# Two Helices on an Archease Surface: A Case Study in Side-Chain Recognition

The target is an archease domain-containing protein from Ecdysozoa, possibly one domain of a longer chain. Archeases are best known as partners of the RNA ligase RtcB.

Target sequence: MEVEFNKNDIEFPVKKYEYLDHTADVQLHAWGSSMKEAFEQCGIAMNGYMTDLETVSVEKCYKIEAQGDDLENLLFRFLDELLFLFCAEPFLIARKIDITKFDLETFSVECLCYGEPFDLQRHPQGTEVKAITYSAMQINQEPERNYYEVFVIIDI

The binder is a minibinder of 87 residues.

Starting design: NLFLFYRRVNRILRSYGGIDEDLYRHIFFFILRLLFRADRFGEDITADELLALFEEEVGDAFELTEEQLAVIRAALQIYLDYRRENQ

Computed backbone of the complex, before any changes:
């Protein structure tokens, strides 16, 4: 669902993710000072594998929602909704993701995705992401250190 | 090119105003699963056979009209054409 926003209010987060080798696939490793931030960084990592995020302007904002049965299922569904946002209309490459509701009792998220429609004349084509997988998925929490991280293998 | 495939599917689904957002999502998700996870289907599967599988998957969630079925069948044919061209 498209929502209104002010482009002048957008600040980009510091990069808190990396790509790890995993046979024919790639493993996303993302972290943050909260579980919300680790999820946000993981979503940006996935989008950054499909194009060069520095070529993506923030022109549109879309709200998405995901619901899971547990935290790993929630992470899976959250990433799958982001991938769908790219694969189907509005074809969005998300450069910033802001989780506005993160409910660990019901395993639900609501977030704002900022970016623009993917356009081969403007954005270099990176690697096509085919699917999110549960293979080797990890969600680690060290709340006393304000450190949260996720590992997700994406099928390419 | 996979991005062009996505745009073709979108164009056909949006060509008819009777595909609401919920149905659009179900159709597109179904096609994505076919594209990336359809190991069990042979080269000879038809759009009508895929449509029957879609109908079985959604069950009672939608009351599909003949016009909706025609649009879905056309989208499934785009998938079959893409699969043939890229194998």
């Amino acid at each position: 669902m498209e929502v209104e926003f002010n482009k002048n209010d957008i600040e980009f987060p510091v990069k808190k993710y990396e790509y790890l080798d995993h046979t024919a696939d790639v493993q996303l490793h993302a972290w943050g000072s909260s579980m919300k931030e680790a999820f946000e960084q993981c979503g940006i990592a996935m989008n950054g594998y499909m194009t060069d995020l520095e070529t993506v302007s923030v022109e549109k904002c879309y709200k998405i929602e995901a619901q899971g049965d547990d935290l790993e299922n929630l992470l899976f569904r959250f990433l799958d909704e982001l991938l769908f946002l790219f694969c189907a209309e509005p074809f969005l490459i998300a450069r910033k993701i802001d989780i506005t509701k993160f409910d660990l009792e019901t395993f639900s998220v609501e977030c704002l995705c900022y970016g623009e429609p993917f356009d081969l004349q403007r954005h270099p084509q990176g690697t096509e992401v085919k699917a999110i997988t549960y293979s080797a998925m990890q969600i680690n929490q060290e709340p006393e250190r304000n450190y949260y991280e996720v590992f997700v293998i994406i099928d390419i | 090119n996979l991005f062009l495939f996505y745009r073709r599917v979108n164009r056909i689904l949006r060509s008819y105003g009777g595909i609401d957002e919920d149905l659009y999502r179900h159709i597109f998700f179904f096609i994505l699963r076919l594209l990336f996870r359809a190991d069990r289907f042979g080269e000879d599967i038809t759009a009508d056979e895929l449509l029957a599988l879609f109908e079985e998957e959604v069950g009672d969630a939608f009351e599909l009209t003949e016009e909706q079925l025609a649009v879905i069948r056309a989208a499934l044919q785009i998938y079959l054409d893409y699969r043939r061209e890229n194998q």

The site on the target combines a helix, neighbouring loops and strand edges. The helix offers Leu83, Phe84, Phe86 and Cys87, with the acids Asp80 and Glu81 close by. The loops add Ala88, Glu89, Phe91, Phe118, Leu120, Gln125, Glu128 and Val129, and the strands add Lys130, Ala131 and Asp155. It is a greasy surface with a largely acidic rim.

In the starting design, two binder helices covered this site. Helix 1 placed Phe3, Tyr6, Arg7, Asn10 and Arg14 along the loops and the end of the target's helix. Helix 2 placed Tyr24, Arg25, Phe28, Phe29 and Leu32 over the target's helix, and Phe36 near Lys130. All structures here are computer predictions, and every outcome was likewise computed at the modelled interface, not measured in a laboratory. Each mutant was compared with the best design so far.

## 1. Mutant F3H

The change replaced Phe3, near the start of the binder's helix 1. Its ring lay against the target's Phe91, Phe118 and Leu120.

The F3H variant showed improved predicted binding to the target, and the change was carried forward. His3 kept all three contacts and added a hydrogen bond to the backbone of the target's Phe118, while the binder's neighbouring Leu4 now touched Leu120. Histidine is both aromatic and polar, which probably suits a greasy patch with exposed backbone beside it.

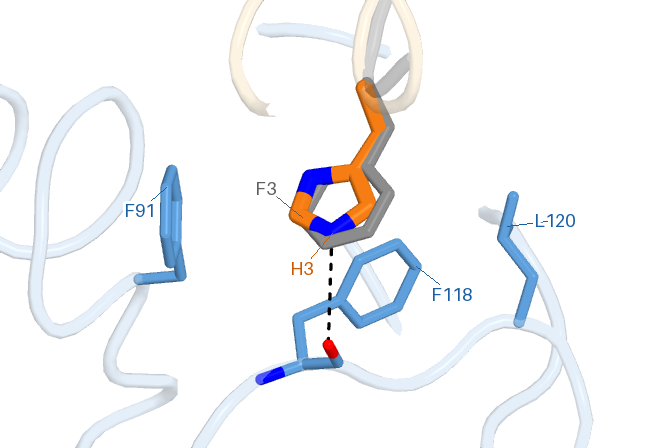
Close-up of F3H, with the old side chain in gray, the new one in orange and the target's Phe91, Phe118 and Leu120 in blue. The close-ups each come from a single predicted structure, whose polar contacts are dashed; only those that persist from model to model count as bonds in the text.

## 2. Mutant N10R

Asn10 sat midway along helix 1, where its small polar side chain touched the target's Phe91. The change put a long, positively charged arginine there.

The outcome of N10R for engagement of the target was a large predicted loss, and Asn10 was kept. The model could not place Arg10 with any certainty, so no contact can be described. The extra bulk and charge may simply have been hard to accommodate beside an aromatic ring.

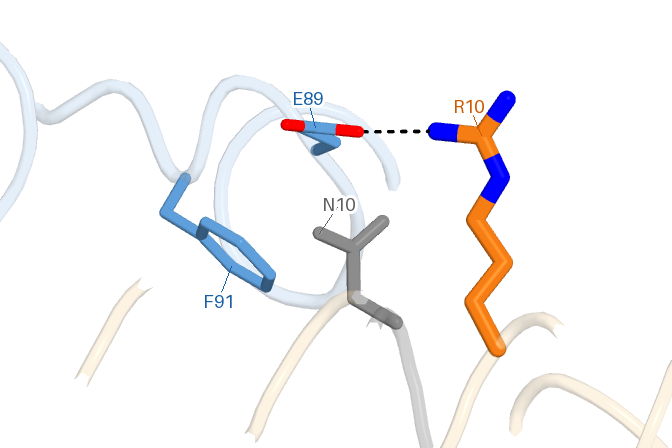
Close-up of N10R near the target's Glu89 and Phe91.

## 3. Mutant R7Q

Arg7, one turn before Asn10 on helix 1, lay along the target's Phe91 and hydrogen-bonded to the backbone of Phe118. The change gave a shorter, uncharged side chain.

It is R7Q whose consequences for binding are reported here: predicted binding worsened, and Arg7 stayed. Gln7 still touched Phe91 but no longer made the hydrogen bond to Phe118. That was the one contact lost, though this mutant alone cannot show that it caused the drop.

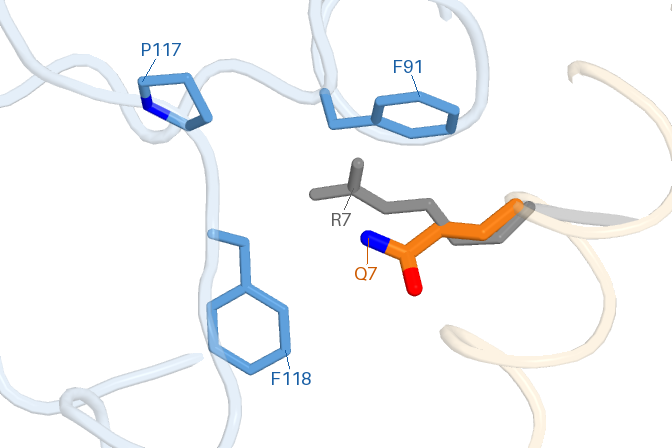
Close-up of R7Q beside the target's Phe91, Pro117 and Phe118.

## 4. Mutant L4I

Leu4, on helix 1, touched the target's Leu120. The change moved a branch of the side chain without altering its size or its greasy character.

The L4I variant showed essentially unchanged predicted binding to the target, and Leu4 was retained. Ile4 met the same Leu120. Two hydrophobic side chains of equal size are probably interchangeable at this contact.

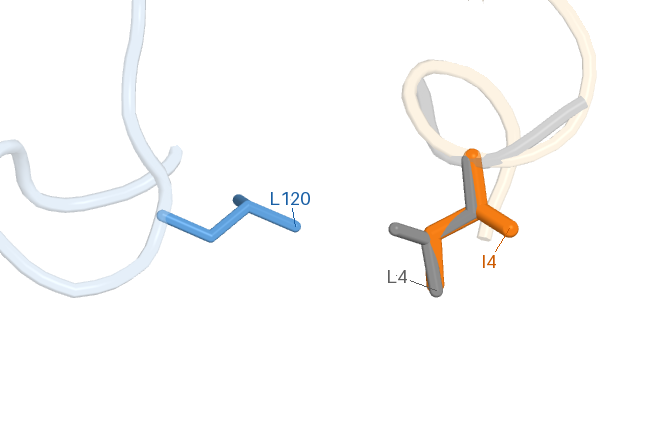
Close-up of L4I against the target's Leu120.

## 5. Mutant R14M

Arg14, further along helix 1, formed a salt bridge with the target's Glu89. The change to methionine kept a long side chain but removed its charge.

The outcome of R14M for engagement of the target was a large predicted loss, and Arg14 was kept. Met14 held no steady contact with the target. An uncharged side chain cannot pair with the acid of Glu89, which is likely part of the cost.

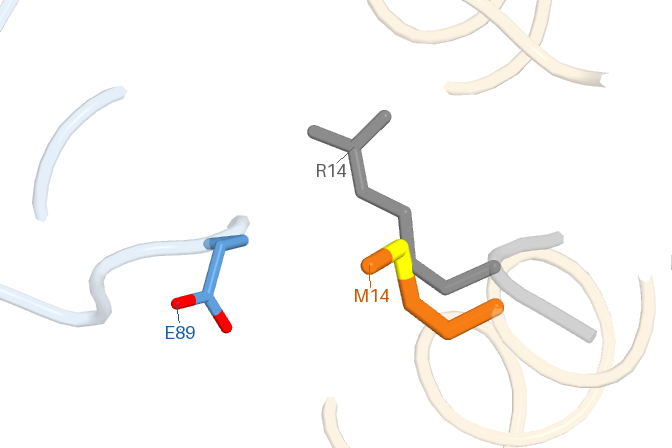
Close-up of R14M near the target's Glu89.

## 6. Mutant N10Y with F28M

Two changes were made together. Asn10 touched the target's Phe91 from helix 1, while Phe28, on helix 2, lay against Phe84, Cys87 and Ala88. The first became a large aromatic residue, the second a flexible, unringed one.

It is N10Y with F28M whose consequences for binding are reported here: predicted binding worsened, and neither change was kept. Tyr10 reached both Glu89 and Phe91, and Met28 kept Phe84 and Ala88 but left Cys87. The binder's Tyr24 also touched Glu89, while Arg14 lost its salt bridge to that same residue. The lost charge pairing may have contributed, but the pair does not show which change was responsible.

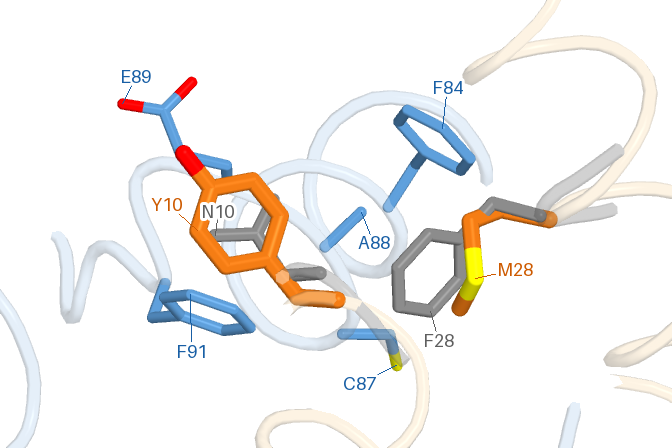
Close-up of N10Y and F28M around the target's Phe84, Cys87, Ala88, Glu89 and Phe91.

## 7. Mutant H3K

His3, carried forward from the first mutant, touched the target's Phe91, Phe118 and Leu120 and hydrogen-bonded to the backbone of Phe118. The change exchanged its ring for a flexible, charged chain.

The H3K variant showed strongly reduced predicted binding to the target, and His3 stayed. Lys3 had no reliable position in the model. Lysine has no aromatic ring to set against this greasy patch, a likely disadvantage compared with either phenylalanine or histidine.

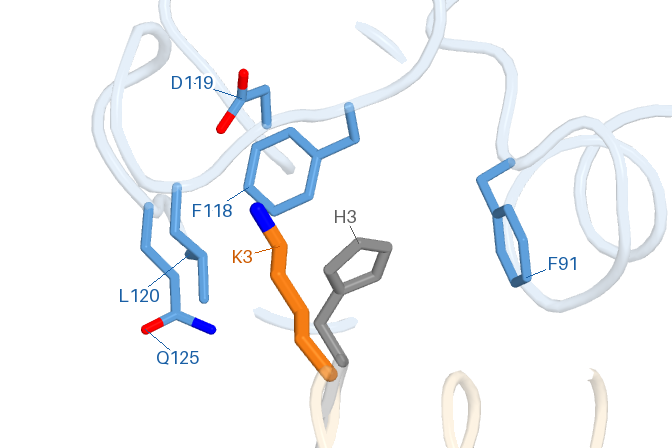
H3K laid onto the earlier design's pose, with the target's Phe91, Phe118, Asp119, Leu120 and Gln125.

## 8. Mutant R14N

Arg14 again held its salt bridge with the target's Glu89. This change put a short, neutral but polar side chain in its place.

The outcome of R14N for engagement of the target was a large predicted loss, so Arg14 remained. Asn14 did form a hydrogen bond with Glu89. A neutral polar contact was probably a poor substitute for a charged one here.

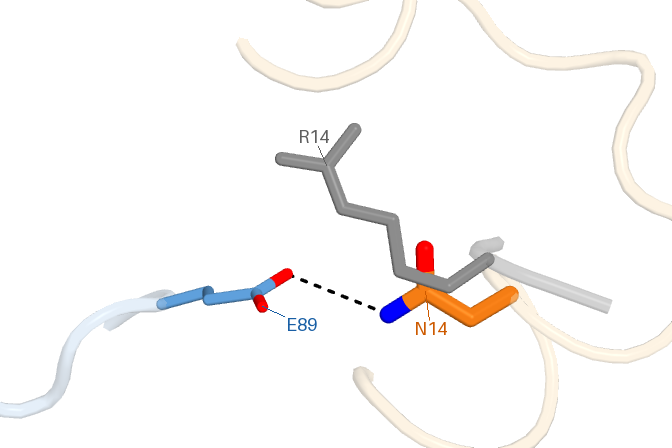
Close-up of R14N and the target's Glu89.

## 9. Mutant L35V

Leu35, late in helix 2, had no steady contact with the target. The change trimmed it to the smaller valine.

It is L35V whose consequences for binding are reported here: predicted binding improved, and the change was carried forward. Val35 made only slight contact with the target's Lys130. Elsewhere, the binder's Tyr24 gained Phe84, and Phe36 exchanged Lys130 for Ala131 and Asp155, while His3 lost its hydrogen bond to Phe118. These mixed shifts do not clearly explain the gain.

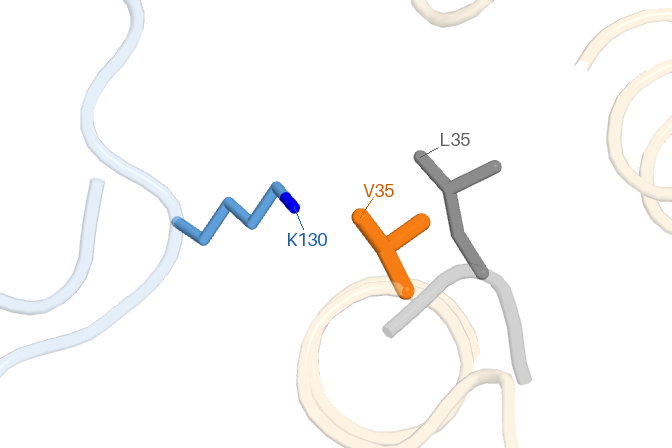
Close-up of L35V near the target's Lys130.

## 10. Mutant R7Q, on the new background

The earlier change at Arg7 was repeated now that the best design so far carried Val35. Arg7 still touched the target's Phe91 and hydrogen-bonded to the backbone of Phe118.

The R7Q variant showed reduced predicted binding to the target, and Arg7 was kept. As before, Gln7 held Phe91 and lost the hydrogen bond. The effect therefore recurred on a second background, though its cause remained open.

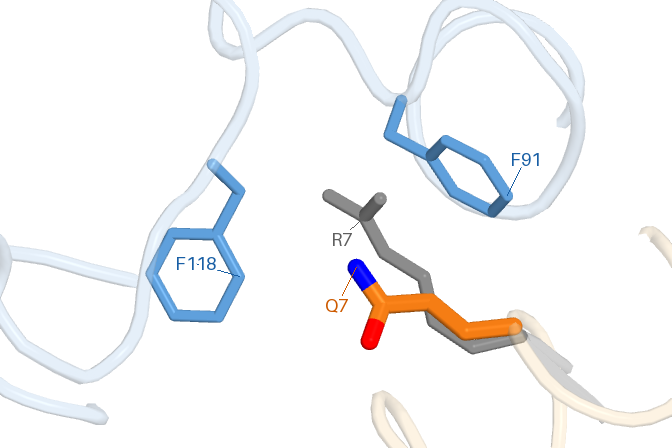
Close-up of R7Q, in the design carrying Val35, with the target's Phe91 and Phe118.

## 11. Mutant R14K

Arg14 was still paired with the target's Glu89. Lysine keeps the positive charge on a differently shaped side chain.

The outcome of R14K for engagement of the target was a large predicted loss, and Arg14 stayed. Yet Lys14 kept the salt bridge with Glu89, so the contacts do not explain the result.

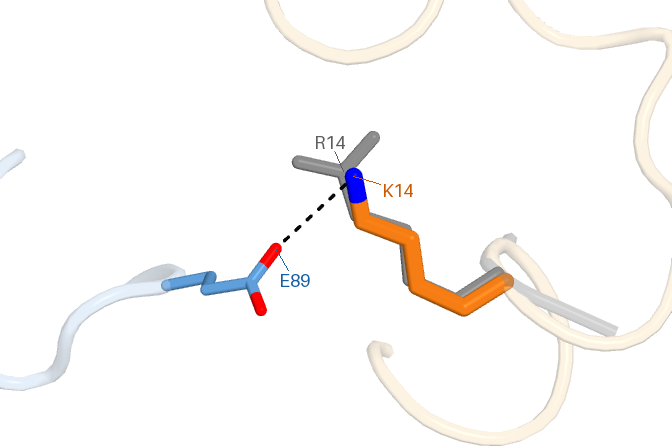
Close-up of R14K and the target's Glu89.

## 12. Mutant F28I

Phe28, on helix 2, lay against the target's Phe84, Cys87 and Ala88. The change replaced its flat ring with a smaller, branched hydrophobic side chain.

It is F28I whose consequences for binding are reported here: predicted binding improved, and Ile28 was carried forward. It kept Phe84 and Ala88 but gave up Cys87. On helix 1, Asn10 gained contact with Ala88 and a hydrogen bond to the backbone of Cys87, and Leu2 reached Lys130. The smaller side chain may have let the helices settle closer to the target.

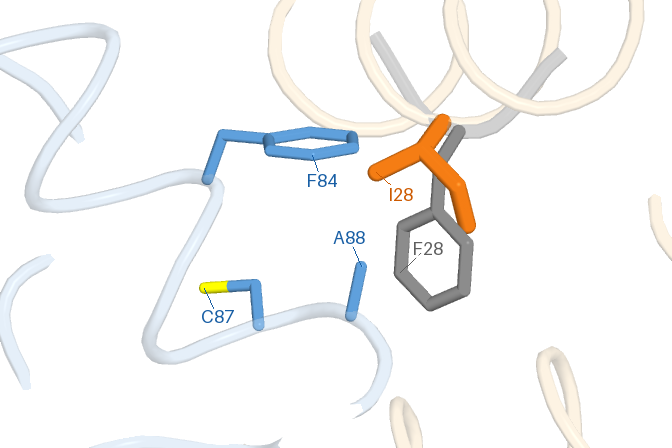
Close-up of F28I over the target's Phe84, Cys87 and Ala88.

## 13. Mutant R14D

In the design now carrying Ile28, Arg14 both lay against the target's Glu89 and formed a salt bridge with it. The change reversed its charge.

The R14D variant showed strongly reduced predicted binding to the target, and Arg14 remained. Asp14 kept no steady contact. Two negative charges repel, which probably made Glu89 an unfavourable neighbour.

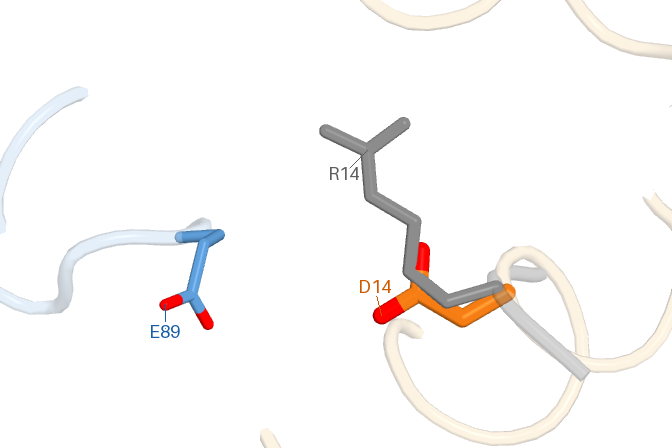
Close-up of R14D facing the target's Glu89.

## 14. Mutant R14K, on the new background

Lysine was tried again at position 14, this time beside Ile28. Arg14 still touched and charge-paired with the target's Glu89.

The outcome of R14K for engagement of the target was essentially no predicted change, and Arg14 was retained. Lys14 remained against Glu89, though without a defined salt bridge. The contacts do not show why lysine was tolerated here and not earlier.

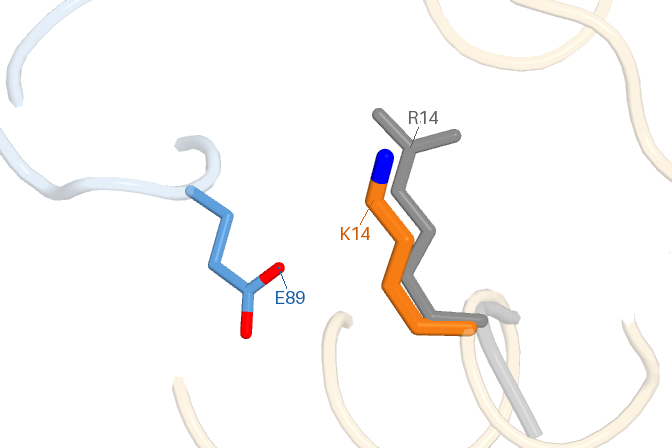
Close-up of R14K, in the design carrying Ile28, with the target's Glu89.

## 15. Mutant F36Y

Phe36, near the end of helix 2, touched the target's Ala131, Thr133 and Asp155. The change added a hydroxyl group to its ring.

It is F36Y whose consequences for binding are reported here: predicted binding held at about the same level, and Phe36 was kept. Tyr36 met the same three residues. The two rings are similar in size, which probably accounts for the small effect.

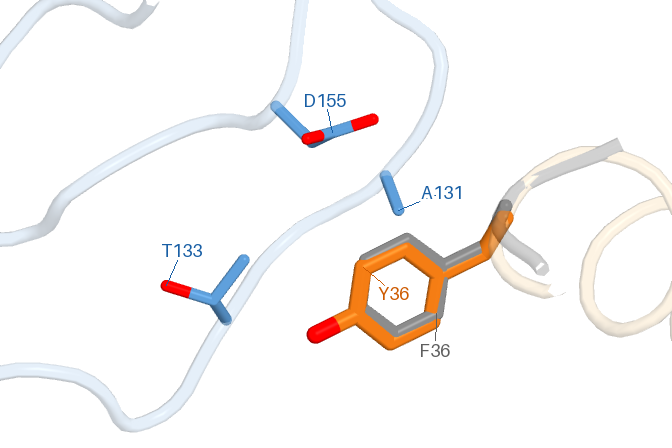
Close-up of F36Y near the target's Ala131, Thr133 and Asp155.

## 16. Mutant R7K

Arg7 lay along the target's Phe91 and hydrogen-bonded to the backbone of Phe118. Lysine preserved its positive charge.

The R7K variant showed essentially unchanged predicted binding to the target, and Arg7 stayed. Lys7 touched Phe91 but lacked the hydrogen bond. Since glutamine had lost the same bond and fared worse, that loss alone does not explain the pattern.

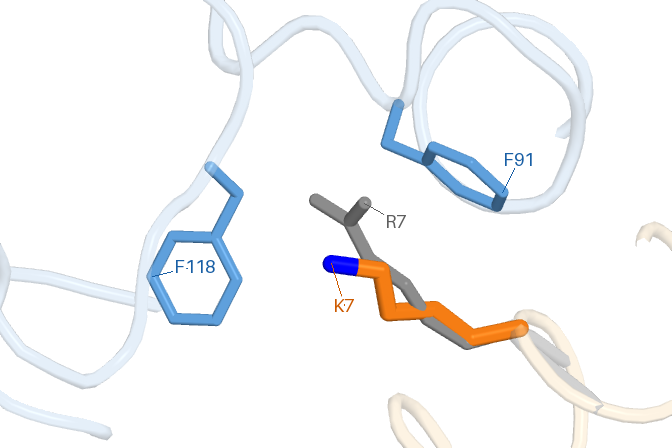
Close-up of R7K with the target's Phe91 and Phe118.

## 17. Mutant L32M with F36A

Two changes were made together on helix 2. Leu32 touched the target's Leu83 and Cys87, and Phe36 touched Ala131, Thr133 and Asp155. The first became a more flexible hydrophobic residue, the second a very small one.

The outcome of L32M with F36A for engagement of the target was a predicted improvement, and both changes were carried forward. Met32 met Leu83 and Phe84, while Ala36 made only faint contact with Ala131 and Asp155. Methionine's flexibility may have helped it reach Phe84, but the gain cannot be assigned to either change alone.

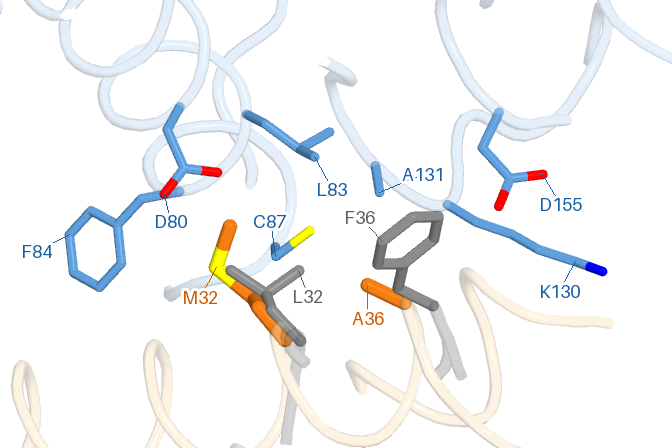
Close-up of L32M and F36A around the target's Asp80, Leu83, Phe84, Cys87, Lys130, Ala131 and Asp155.

## 18. Mutant R7E

Arg7 still touched the target's Phe91 and hydrogen-bonded to the backbone of Phe118. This change reversed its charge.

It is R7E whose consequences for binding are reported here: predicted binding was about the same, and Arg7 was kept. Glu7 stayed against Phe91 without the hydrogen bond, and the binder's Met32 also touched Cys87. Charge at position 7 seems to matter little in this background.

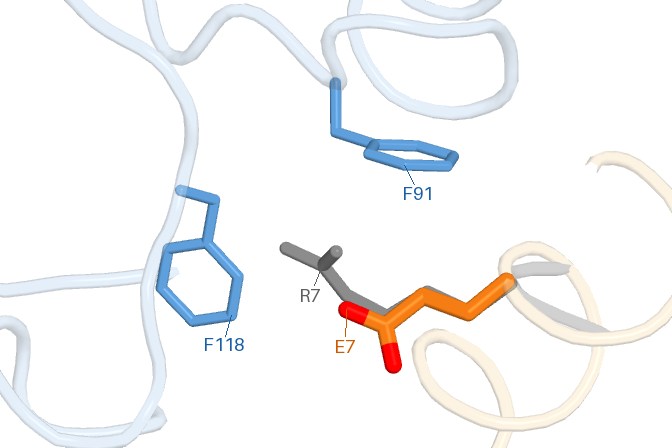
Close-up of R7E with the target's Phe91 and Phe118.

## The best design overall

The best design overall was the one reached with L32M and F36A. It carried F3H, L35V, F28I, L32M and F36A, and its predicted binding was far better than that of the starting design.

Final design: NLHLFYRRVNRILRSYGGIDEDLYRHIIFFIMRLVARADRFGEDITADELLALFEEEVGDAFELTEEQLAVIRAALQIYLDYRRENQ

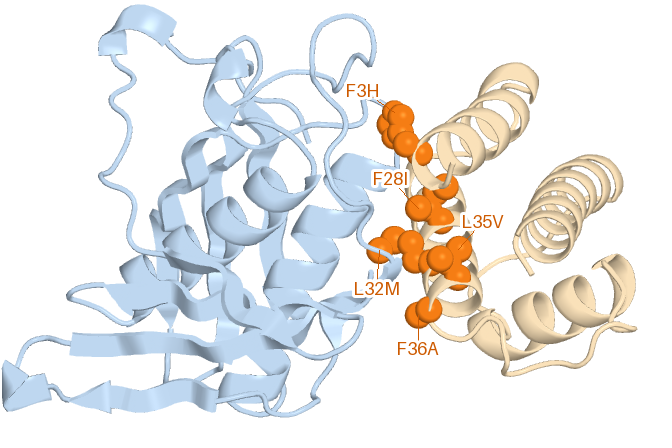
The whole final complex, with the target in pale blue, the binder in pale orange and the side chains that differ from the start as orange spheres.

## What this target wants from a binder

On helix 1, the predictions favor an aromatic side chain at position 3, against the target's Phe91, Phe118 and Leu120. Histidine did better than phenylalanine, and lysine did far worse. Position 4 needs a hydrophobic residue for Leu120, with leucine and isoleucine about equal. Position 10 favors the compact, polar asparagine, which in the final model touched Ala88 and Phe91 and hydrogen-bonded to the backbone of Cys87 and Glu89. Arginine there was very costly, while tyrosine was tested only alongside F28M.

Arginine is the safest choice at position 14, facing Glu89. Methionine, asparagine and aspartate all brought large predicted losses, and lysine was tolerated only in the later background. Position 7 is more permissive: lysine and glutamate were neutral in later designs, but glutamine was worse in both designs where it was tried.

On helix 2, the predictions favor trimmed or flexible hydrophobic residues: isoleucine at 28, over Phe84 and Ala88, and valine at 35, near Lys130. Methionine at 32 and alanine at 36 succeeded as a pair, so their separate merits are unknown. The final model also set the binder's Arg25 against Glu81 and Arg33 against Asp80, a sensible match for an acidic rim, although neither position was tested.

What the predictions advise against is a long charged side chain at position 3 or 10, and a neutral or acidic one opposite Glu89. They also caution that a contact kept is not a benefit assured, and that the same change can fare differently once its neighbours have changed.